# Substitutions in a nanobody against the Reticulon 4 receptor

Target, the Reticulon 4 receptor: TLPGWRVPAVGRTCPLARGASCPGACVCYSEPKITISCQQQGLTAIPTEIPIQSQRIFLHNNRITLVRATSFTSCRNMTILWIHSNNISLIEPGAFYGLTKLEELDLSDNTNLKSINPVTFRGLVHLHTLHLDRCGLLELSTGLFRGLFSLQYLYLQDNNLQILLVHRRAFHDLGKVMTLYLFNNNLTVLTGDTMAPLVSLQYLRLNGKKKKKKCKKCSEKNV

Starting nanobody, numbered sequentially along the chain: QVQLQESGGGLVMTGGSLRLSCAVSGRTFGTSAAAWFRQAPGKEREFVSGMDWDNGRTYSADSVKDRFTISRDKTKNTVYLQMNSLKPEDTAVYYCAAGPHIRHLYEGHLSAVDYWGQGTQVTVSS

Computed backbone of the complex, before any changes:
């Protein structure tokens, strides 16, 4: 583990001293986890100087438009990335490559994203939570979720998905998914072939424009 | 540095009320959410009610949303859980929790919690 900036000196309200390797628009702290907090800073781009020991990176509620393939290449210890509520329209292929410890990825509320390259999530073998709600998604391509063997929670509600563009193998490797939200899309039915890999599914919301609360113990295969 | 100390637990009859308190001490920098979780014997710890510290919005599990209310007193740095119409199935150890964002707390993801209190027992008898 590389040495990093630590909790600030006694008598300060900020727990970490700024200026070591912490991006200038962010506040960085090491307890309880090494965290790079950049939320609500008006950022238009992901900072280039993110410390390599970062465990959590908060970039939500900014104006970021692009996730470059190089944005997180040094962040091998990252377990949580929140970049929701931005203006992302492109995630370059390979942007999350090598993030094998990533457990939670929140890309929600990037309403102009619209599509995601099928290899974008490849290799995220410990990812258990993926938020893609409110992303304007039109399709779920073959392979998009390939290799996400640990995924338990998949949030796809409030997109523009259409039945013909949810490919029959879209959920192929998702044997541990327990919660799948697909409501508020342009879906009316999914085939049994498409749903067959979801052997652990306990909570399914496929159809519904109402603000219905989820049923914690319900199981639904189709609407 | 951040410490959470619960109080207010105890024994109460079915239909009764109880107010739990969570005193927050130390710095809360980087913490934008507070919540209550509970753990009944033999069960997983589960989300009960939570609050976004910045905008004051509250969230409650469906099983308690009409009976439990979370609130705060900023001057005392204290978060409260008012529990009304208590049922035997509410019997549990109640934990105060704090973390960086309320959404992941009310989704019940324990990994989103940065700080836990020690817990306070609530027992509802018939």
């Amino acid at each position: 583990t590389l040495p990093g900036w630590r909790v600030p000196a006694v008598g300060r309200t900020c727990p970490l001293a700024r200026g070591a390797s912490c991006p200038g628009a962010c506040v960085c702290y090491s307890e309880p986890k090494i965290t790079i907090s950049c939320q609500q800073q008006g950022l238009t781009a992901i900072p280039t100087e993110i410390p390599i020991q970062s465990q959590r990176i908060f970039l939500h509620n900014n104006r970021i438009t692009l996730v470059r393939a190089t944005s997180f290449t040094s962040c091998r210890n990252m377990t949580i990335l929140w970049i929701h509520s931005n203006n992302i329209s492109l995630i370059e292929p390979g942007a999350f490559y090598g993030l094998t410890k990533l457990e939670e990825l929140d890309l929600s509320d990037n309403t102009n994203l619209k599509s995601i390259n099928p290899v974008t999530f490849r290799g995220l073998v410990h990812l258990h939570t993926l938020h893609l709600d409110r992303c304007g998604l039109l399709e779920l391509s073959t392979g998009l979720f390939r290799g996400l063997f640990s995924l338990q929670y998949l949030y796809l509600q409030d997109n523009n998905l259409q039945i013909l563009l949810v490919h029959r193998r879209a959920f192929h490797d998702l044997g541990k998914v327990m919660t799948l939200y697909l409501f508020n899309n342009n879906l009316t039915v999914l085939t049994g072939d498409t749903m067959a890999p979801l052997v652990s599914l306990q909570y399914l919301r496929l159809n519904g424009k109402k603000k219905k609360k989820k049923c914690k113990k319900c199981s639904e295969k189709n609407v | 540095q951040v410490q959470l100390q619960e109080s207010g637990g105890g024994l109460v009859m079915t239909g009764g009320s109880l107010r739990l308190s969570c005193a927050v001490s130390g710095r809360t920098f980087g913490t934008s959410a507070a919540a209550w979780f509970r753990q009944a014997p033999g069960k997983e710890r589960e989300f009960v009610s939570g609050m976004d510290w910045d905008n004051g919005r509250t969230y409650s599990a469906d099983s308690v949303k009409d009976r439990f209310t979370i609130s705060r007193d900023k001057t005392k740095n204290t978060v409260y859980l008012q529990m009304n119409s208590l049922k035997p199935e509410d019997t549990a150890v109640y934990y105060c929790a704090a973390g960086p964002h309320i959404r992941h707390l009310y989704e019940g993801h324990l990994s989103a919690v940065d700080y836990w209190g020690q817990g306070t027992q609530v027992t509802v008898s018939s």

All structures and outcomes here are predictions from modelled interfaces, not measurements.

## Design 1: H101S

H101S, in CDR3, scores above the starting nanobody and becomes the baseline. Binder His101 lies against target His60 and Trp82, whereas serine keeps only Trp82. Elsewhere, binder Asn77 gains a hydrogen bond to the backbone of target Gly4, and CDR3 loses packing against target Glu104 and Thr129. Improvement despite less packing suggests that a smaller side chain fits better here.

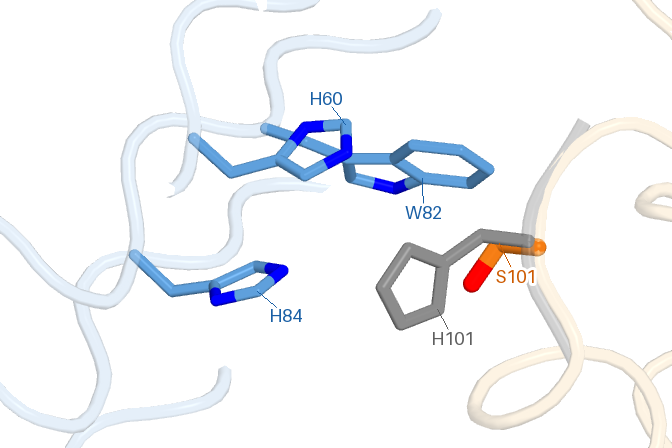
H101S beside target His60, Trp82 and His84, with the old side chain gray, the new one orange and target residues blue. Dashes in these pictures mark polar contacts in a single prediction; the discussion ignores those that don't recur across predictions.

## Design 2: A97P

With A97P, at the base of CDR3, the design scores below the baseline and is dropped. Binder Ala97 grazes target Trp5, but proline has no stable contact, and the nanobody binds in a different pose. Proline's constrained backbone may redirect the loop.

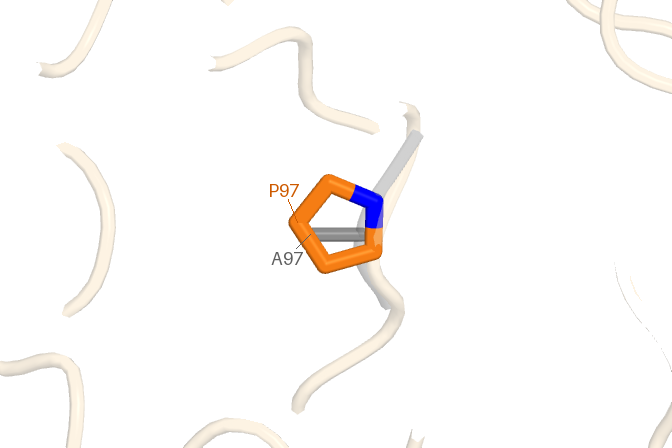
A97P, with the old binder laid onto the new pose and no target residue close enough to draw.

## Design 3: S32N/S101G

S32N/S101G scores above the baseline, and both substitutions are kept. In CDR1, Asn32 just reaches target Trp5, where serine had no stable contact. In CDR3, Gly101 reduces the packing against target Trp82 to a light touch. Binder Phe29, His104 and Glu107 gain packing against target Val27, Glu104 and His131, respectively, while hydrogen bonds to target Gly4 and a salt bridge to target Asp106 disappear. Glycine may let CDR3 settle closer, although neither substitution is tested alone.

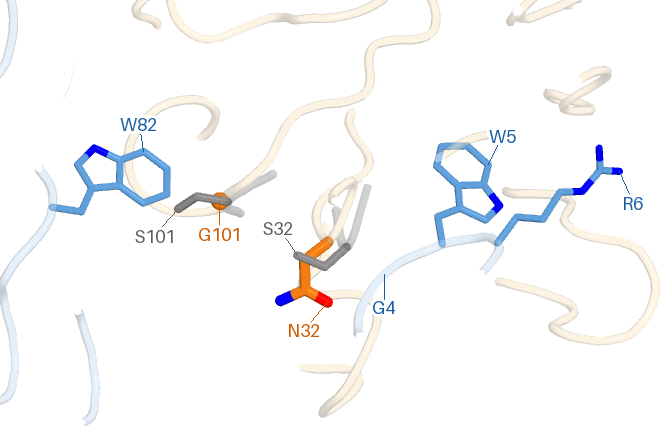
S32N/S101G with target Gly4, Trp5, Arg6 and Trp82.

## Design 4: G30L/G101P

The pair G30L/G101P scores far below the baseline and is discarded. Binder Gly30 in CDR1 and Gly101 in CDR3 only brush target Tyr29 and Trp82, respectively, yet replacing them leaves no reliably predicted complex. Either site may need glycine's small size or backbone freedom.

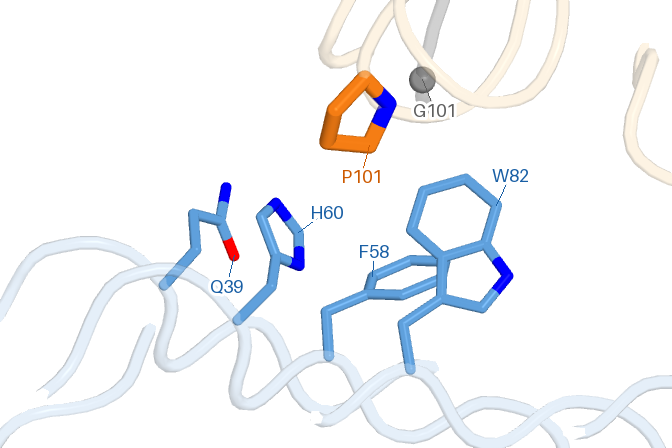
G101P with target Gln39, Phe58, His60 and Trp82.

## Design 5: A34M/D54S

A34M/D54S scores above the baseline and replaces it. Neither alanine nor methionine at CDR1 position 34 holds a target contact, and Ser54 in CDR2 gives up aspartate's marginal contact with target Pro3. The pose shifts, and binder Phe29 loses its packing against target Val27. These contacts do not explain the gain.

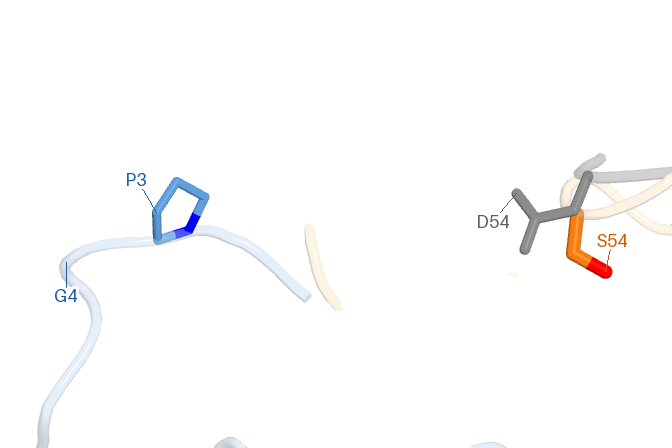
D54S near target Pro3 and Gly4.

## Design 6: F29L/Y115N

With F29L/Y115N, the design scores above the baseline, and both substitutions carry forward. In CDR1, Leu29 rests against target Val27, whereas phenylalanine lay against target Tyr29. In CDR3, Asn115 loses tyrosine's packing against target Pro32.

The pose shifts: binder Arg27 now lies against target Tyr29, and binder Asn32 and the Gly30 backbone hydrogen-bond to target Gln39. This CDR1 network plausibly outweighs the CDR3 contacts lost at target Glu104 and Tyr155, but the credit cannot be divided between the substitutions.

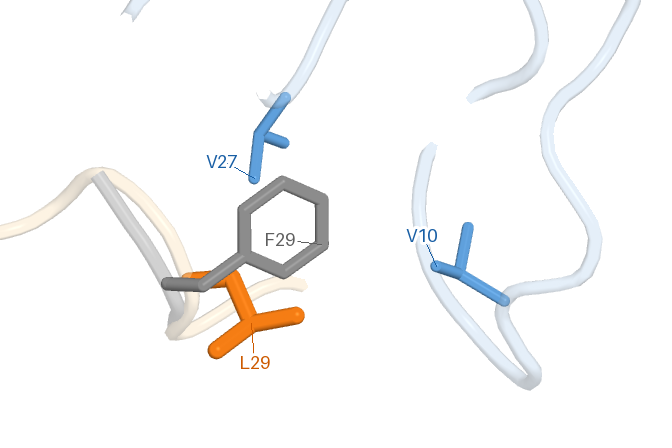
F29L near target Val10 and Val27, with the old binder laid onto the new pose.

## Design 7: N32E/H104W

N32E/H104W scores far below the baseline and is not kept. Binder Asn32 hydrogen-bonds to target Gln39 and Gln40, while glutamate merely rests against Gln39. In CDR3, His104 sits among target Trp82, Asp106 and His131 and hydrogen-bonds to Asp106. Tryptophan retains only Trp82, in a shifted pose. Both losses could matter, since glutamate lacks asparagine's donor group and tryptophan may be too large for the histidine site.

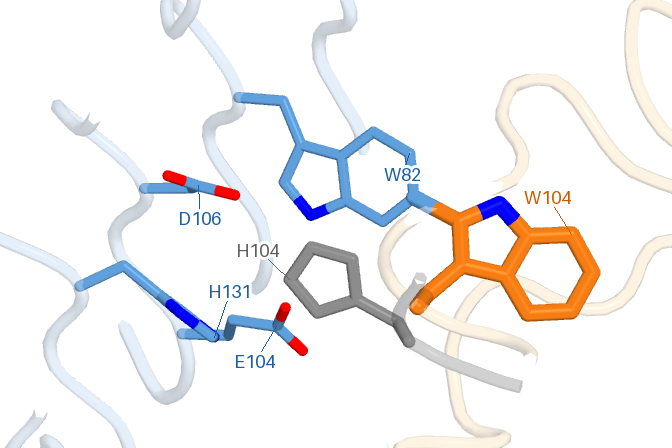
H104W with target Trp82, Glu104, Asp106 and His131.

## Design 8: G101I

On its own, G101I scores far below the baseline, so glycine stays. Its light contact with target Trp82 gives way to a complex that cannot be placed with confidence. A bulky, branched side chain probably crowds this part of CDR3, consistent with the earlier gain from shrinking histidine to serine.

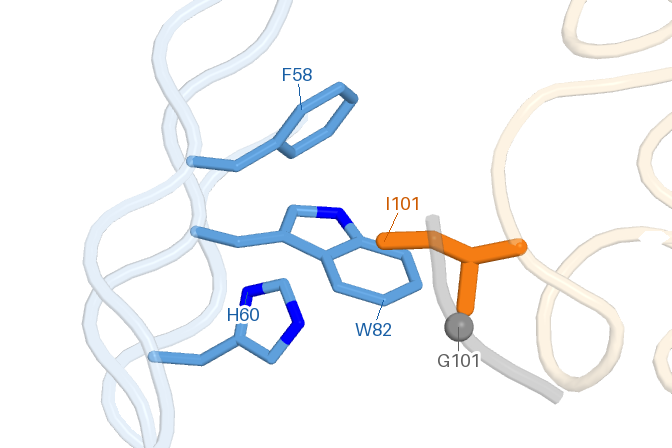
G101I with target Phe58, His60 and Trp82.

## Design 9: G26R/S111N

G26R/S111N scores below the baseline and is set aside. In CDR1, Gly26 skims target Arg12, while arginine finds no lasting partner. In CDR3, position 111 trades serine's hydrogen bond to target Glu104 for a backbone hydrogen bond to target Arg56. Binder Arg27 and Gly30 also lose their hold on target Tyr29 and Gln39, so a loosened CDR1 may contribute to the decline.

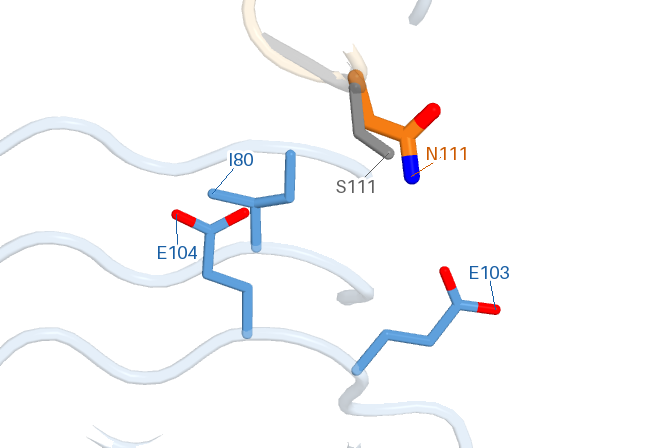
S111N with target Ile80, Glu103 and Glu104.

## Design 10: R27W/V113W

The design carrying R27W/V113W scores far below the baseline and is discarded. Beforehand, binder Arg27 lies against target Tyr29, and Val113 in CDR3 lightly contacts target Pro32 and Arg56. Afterwards, no dependable pose emerges. One or both tryptophans may be too bulky to accommodate.

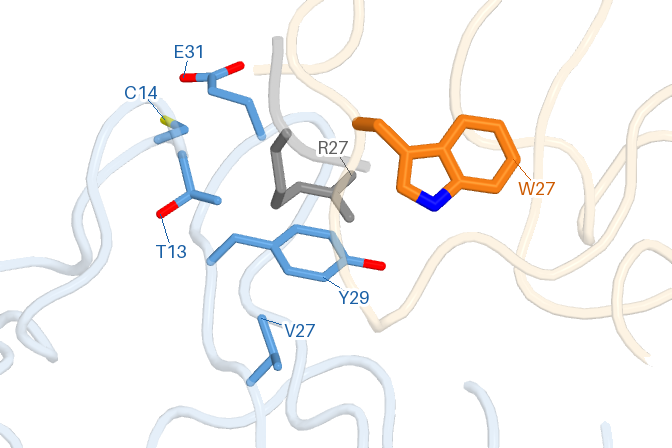
R27W, laid onto the earlier design's pose, near target Val27, Tyr29 and Glu31.

## Design 11: G101S/S111T

G101S/S111T scores far below the baseline, which is retained. Binder Ser101 restores packing against target Trp82, but Thr111 loses the hydrogen bond to target Glu104 and only grazes target His128. In the shifted pose, binder Arg103 gains bonds to target Asp106 and His131, while CDR1 loses its hydrogen bonds to target Gln39. Ser101 was tolerated in an earlier baseline, which casts suspicion on threonine's extra methyl group, though serine may also suit the newer pose poorly.

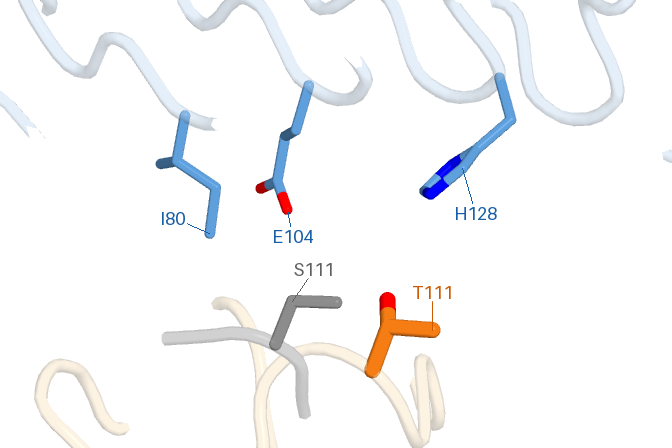
S111T with target Ile80, Glu104 and His128.

## Design 12: G30H/H104V

With G30H/H104V, the design scores far below the baseline and is dropped. Binder His30 keeps the backbone hydrogen bond to target Gln39 and adds packing against target Val27 and Tyr29, but binder Leu29 and Arg27 lose those same partners as the pose shifts. Binder Val104 makes none of histidine's contacts with target Trp82, Asp106 and His131. Together with design 7, this suggests that His104 matters, although it is never changed alone.

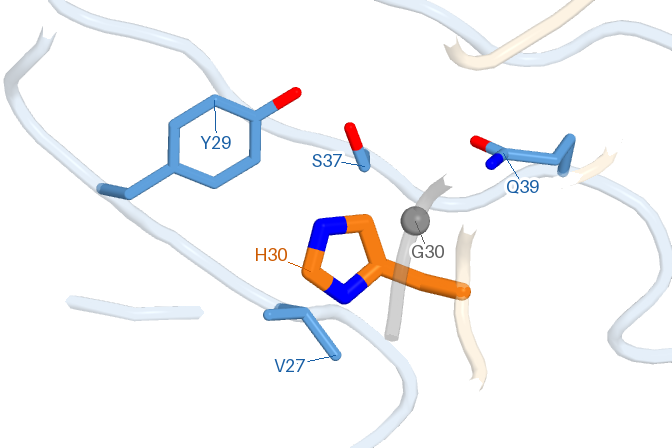
G30H with target Val27, Tyr29, Ser37 and Gln39.

## Design 13: R27K

R27K scores below the baseline, so arginine remains in CDR1. Lysine preserves the positive charge but loses the packing against target Tyr29. Arginine's flat guanidinium group probably suits the aromatic ring in a way that charge alone does not.

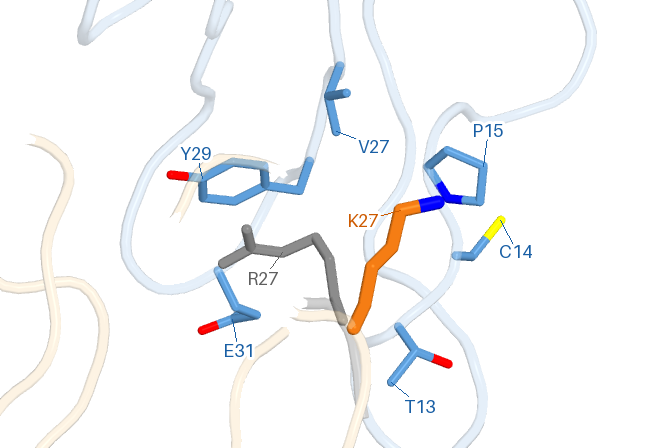
R27K near target Thr13, Val27, Tyr29 and Glu31.

## Design 14: N32V/S54L

The pair N32V/S54L scores below the baseline and is not carried forward. Binder Val32 cannot make asparagine's side-chain hydrogen bonds to target Gln39 and Gln40, and only brushes Gln39. Binder Leu54 lies more fully against target Gln40 than serine does. The added packing apparently fails to make up for the lost polar bonds.

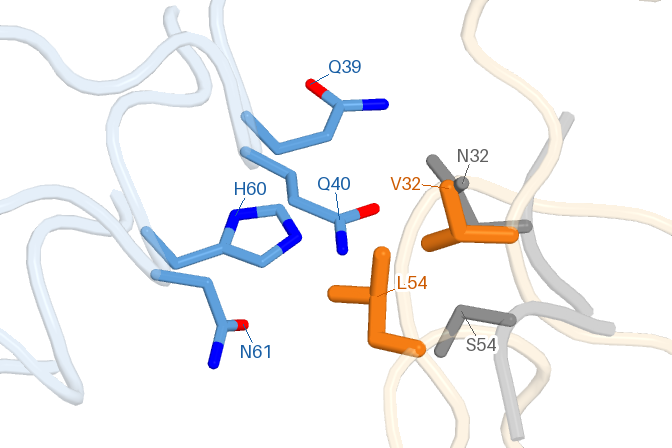
N32V/S54L with target Gln39, Gln40, His60 and Asn61.

## Design 15: L29W

L29W scores about level with the baseline, and leucine stays. Binder Trp29 keeps the contact with target Val27 and also reaches target Leu2. This CDR1 site appears to have room for a larger hydrophobic group without rewarding it.

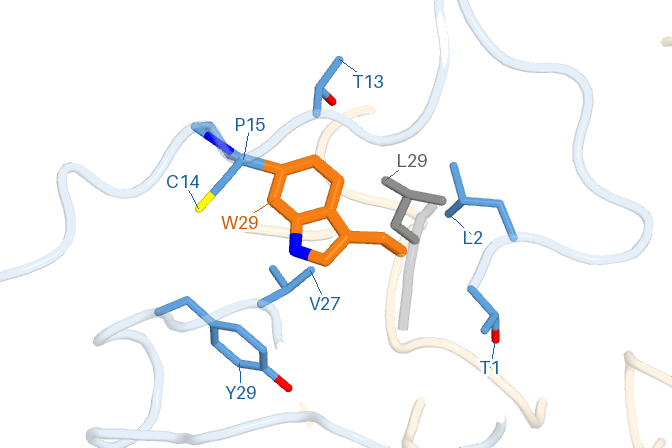
L29W near target Leu2, Pro15, Val27 and Tyr29.

## Combined substitutions: F29L/S32N/A34M/D54S/H101G/Y115N

Design 6 is the best overall. It scores far above the starting nanobody, and its interface is predicted with confidence.

Its sequence is: QVQLQESGGGLVMTGGSLRLSCAVSGRTLGTNAMAWFRQAPGKEREFVSGMDWSNGRTYSADSVKDRFTISRDKTKNTVYLQMNSLKPEDTAVYYCAAGPGIRHLYEGHLSAVDNWGQGTQVTVSS

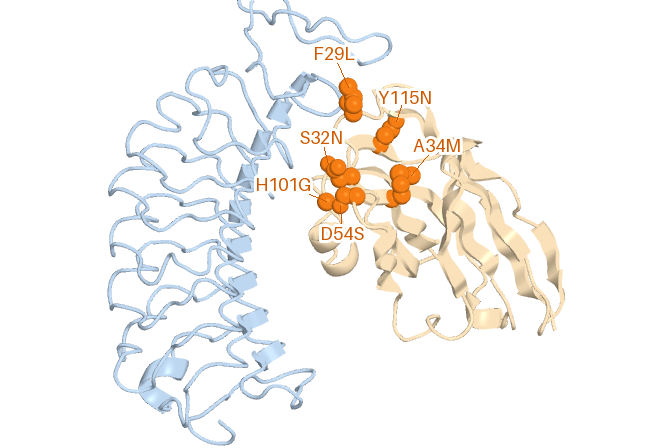
The whole final complex, with the target pale blue, the binder pale orange and side chains that differ from the start as orange spheres.

## What the predictions favor

CDR3 carries much of the modelled interface. Binder Pro100 and Ala112 cover target Phe58 and Trp82, and binder Arg103 and Asp114 form salt bridges with target Asp133 and Arg56, respectively. Binder Glu107 hydrogen-bonds to target His131, and binder His109 to target Tyr155. None of these positions is tested by substitution. Among those that are, the predictions favor a minimal residue at 101 and, on evidence from paired substitutions, histidine at 104 and serine at 111 to hydrogen-bond to target Asp106 and Glu104.

In CDR1, they favor arginine at 27 against target Tyr29 and a hydrophobic side chain at 29 against target Val27. Glycine at 30 and asparagine at 32 supply hydrogen bonds to the target's Gln39/Gln40 patch.

The predictions argue against bulk at binder position 101, proline at 97 and lysine at 27. They also disfavor designs that give up the hydrogen bonds of binder Asn32, His104 or Ser111, even when new contacts appear elsewhere.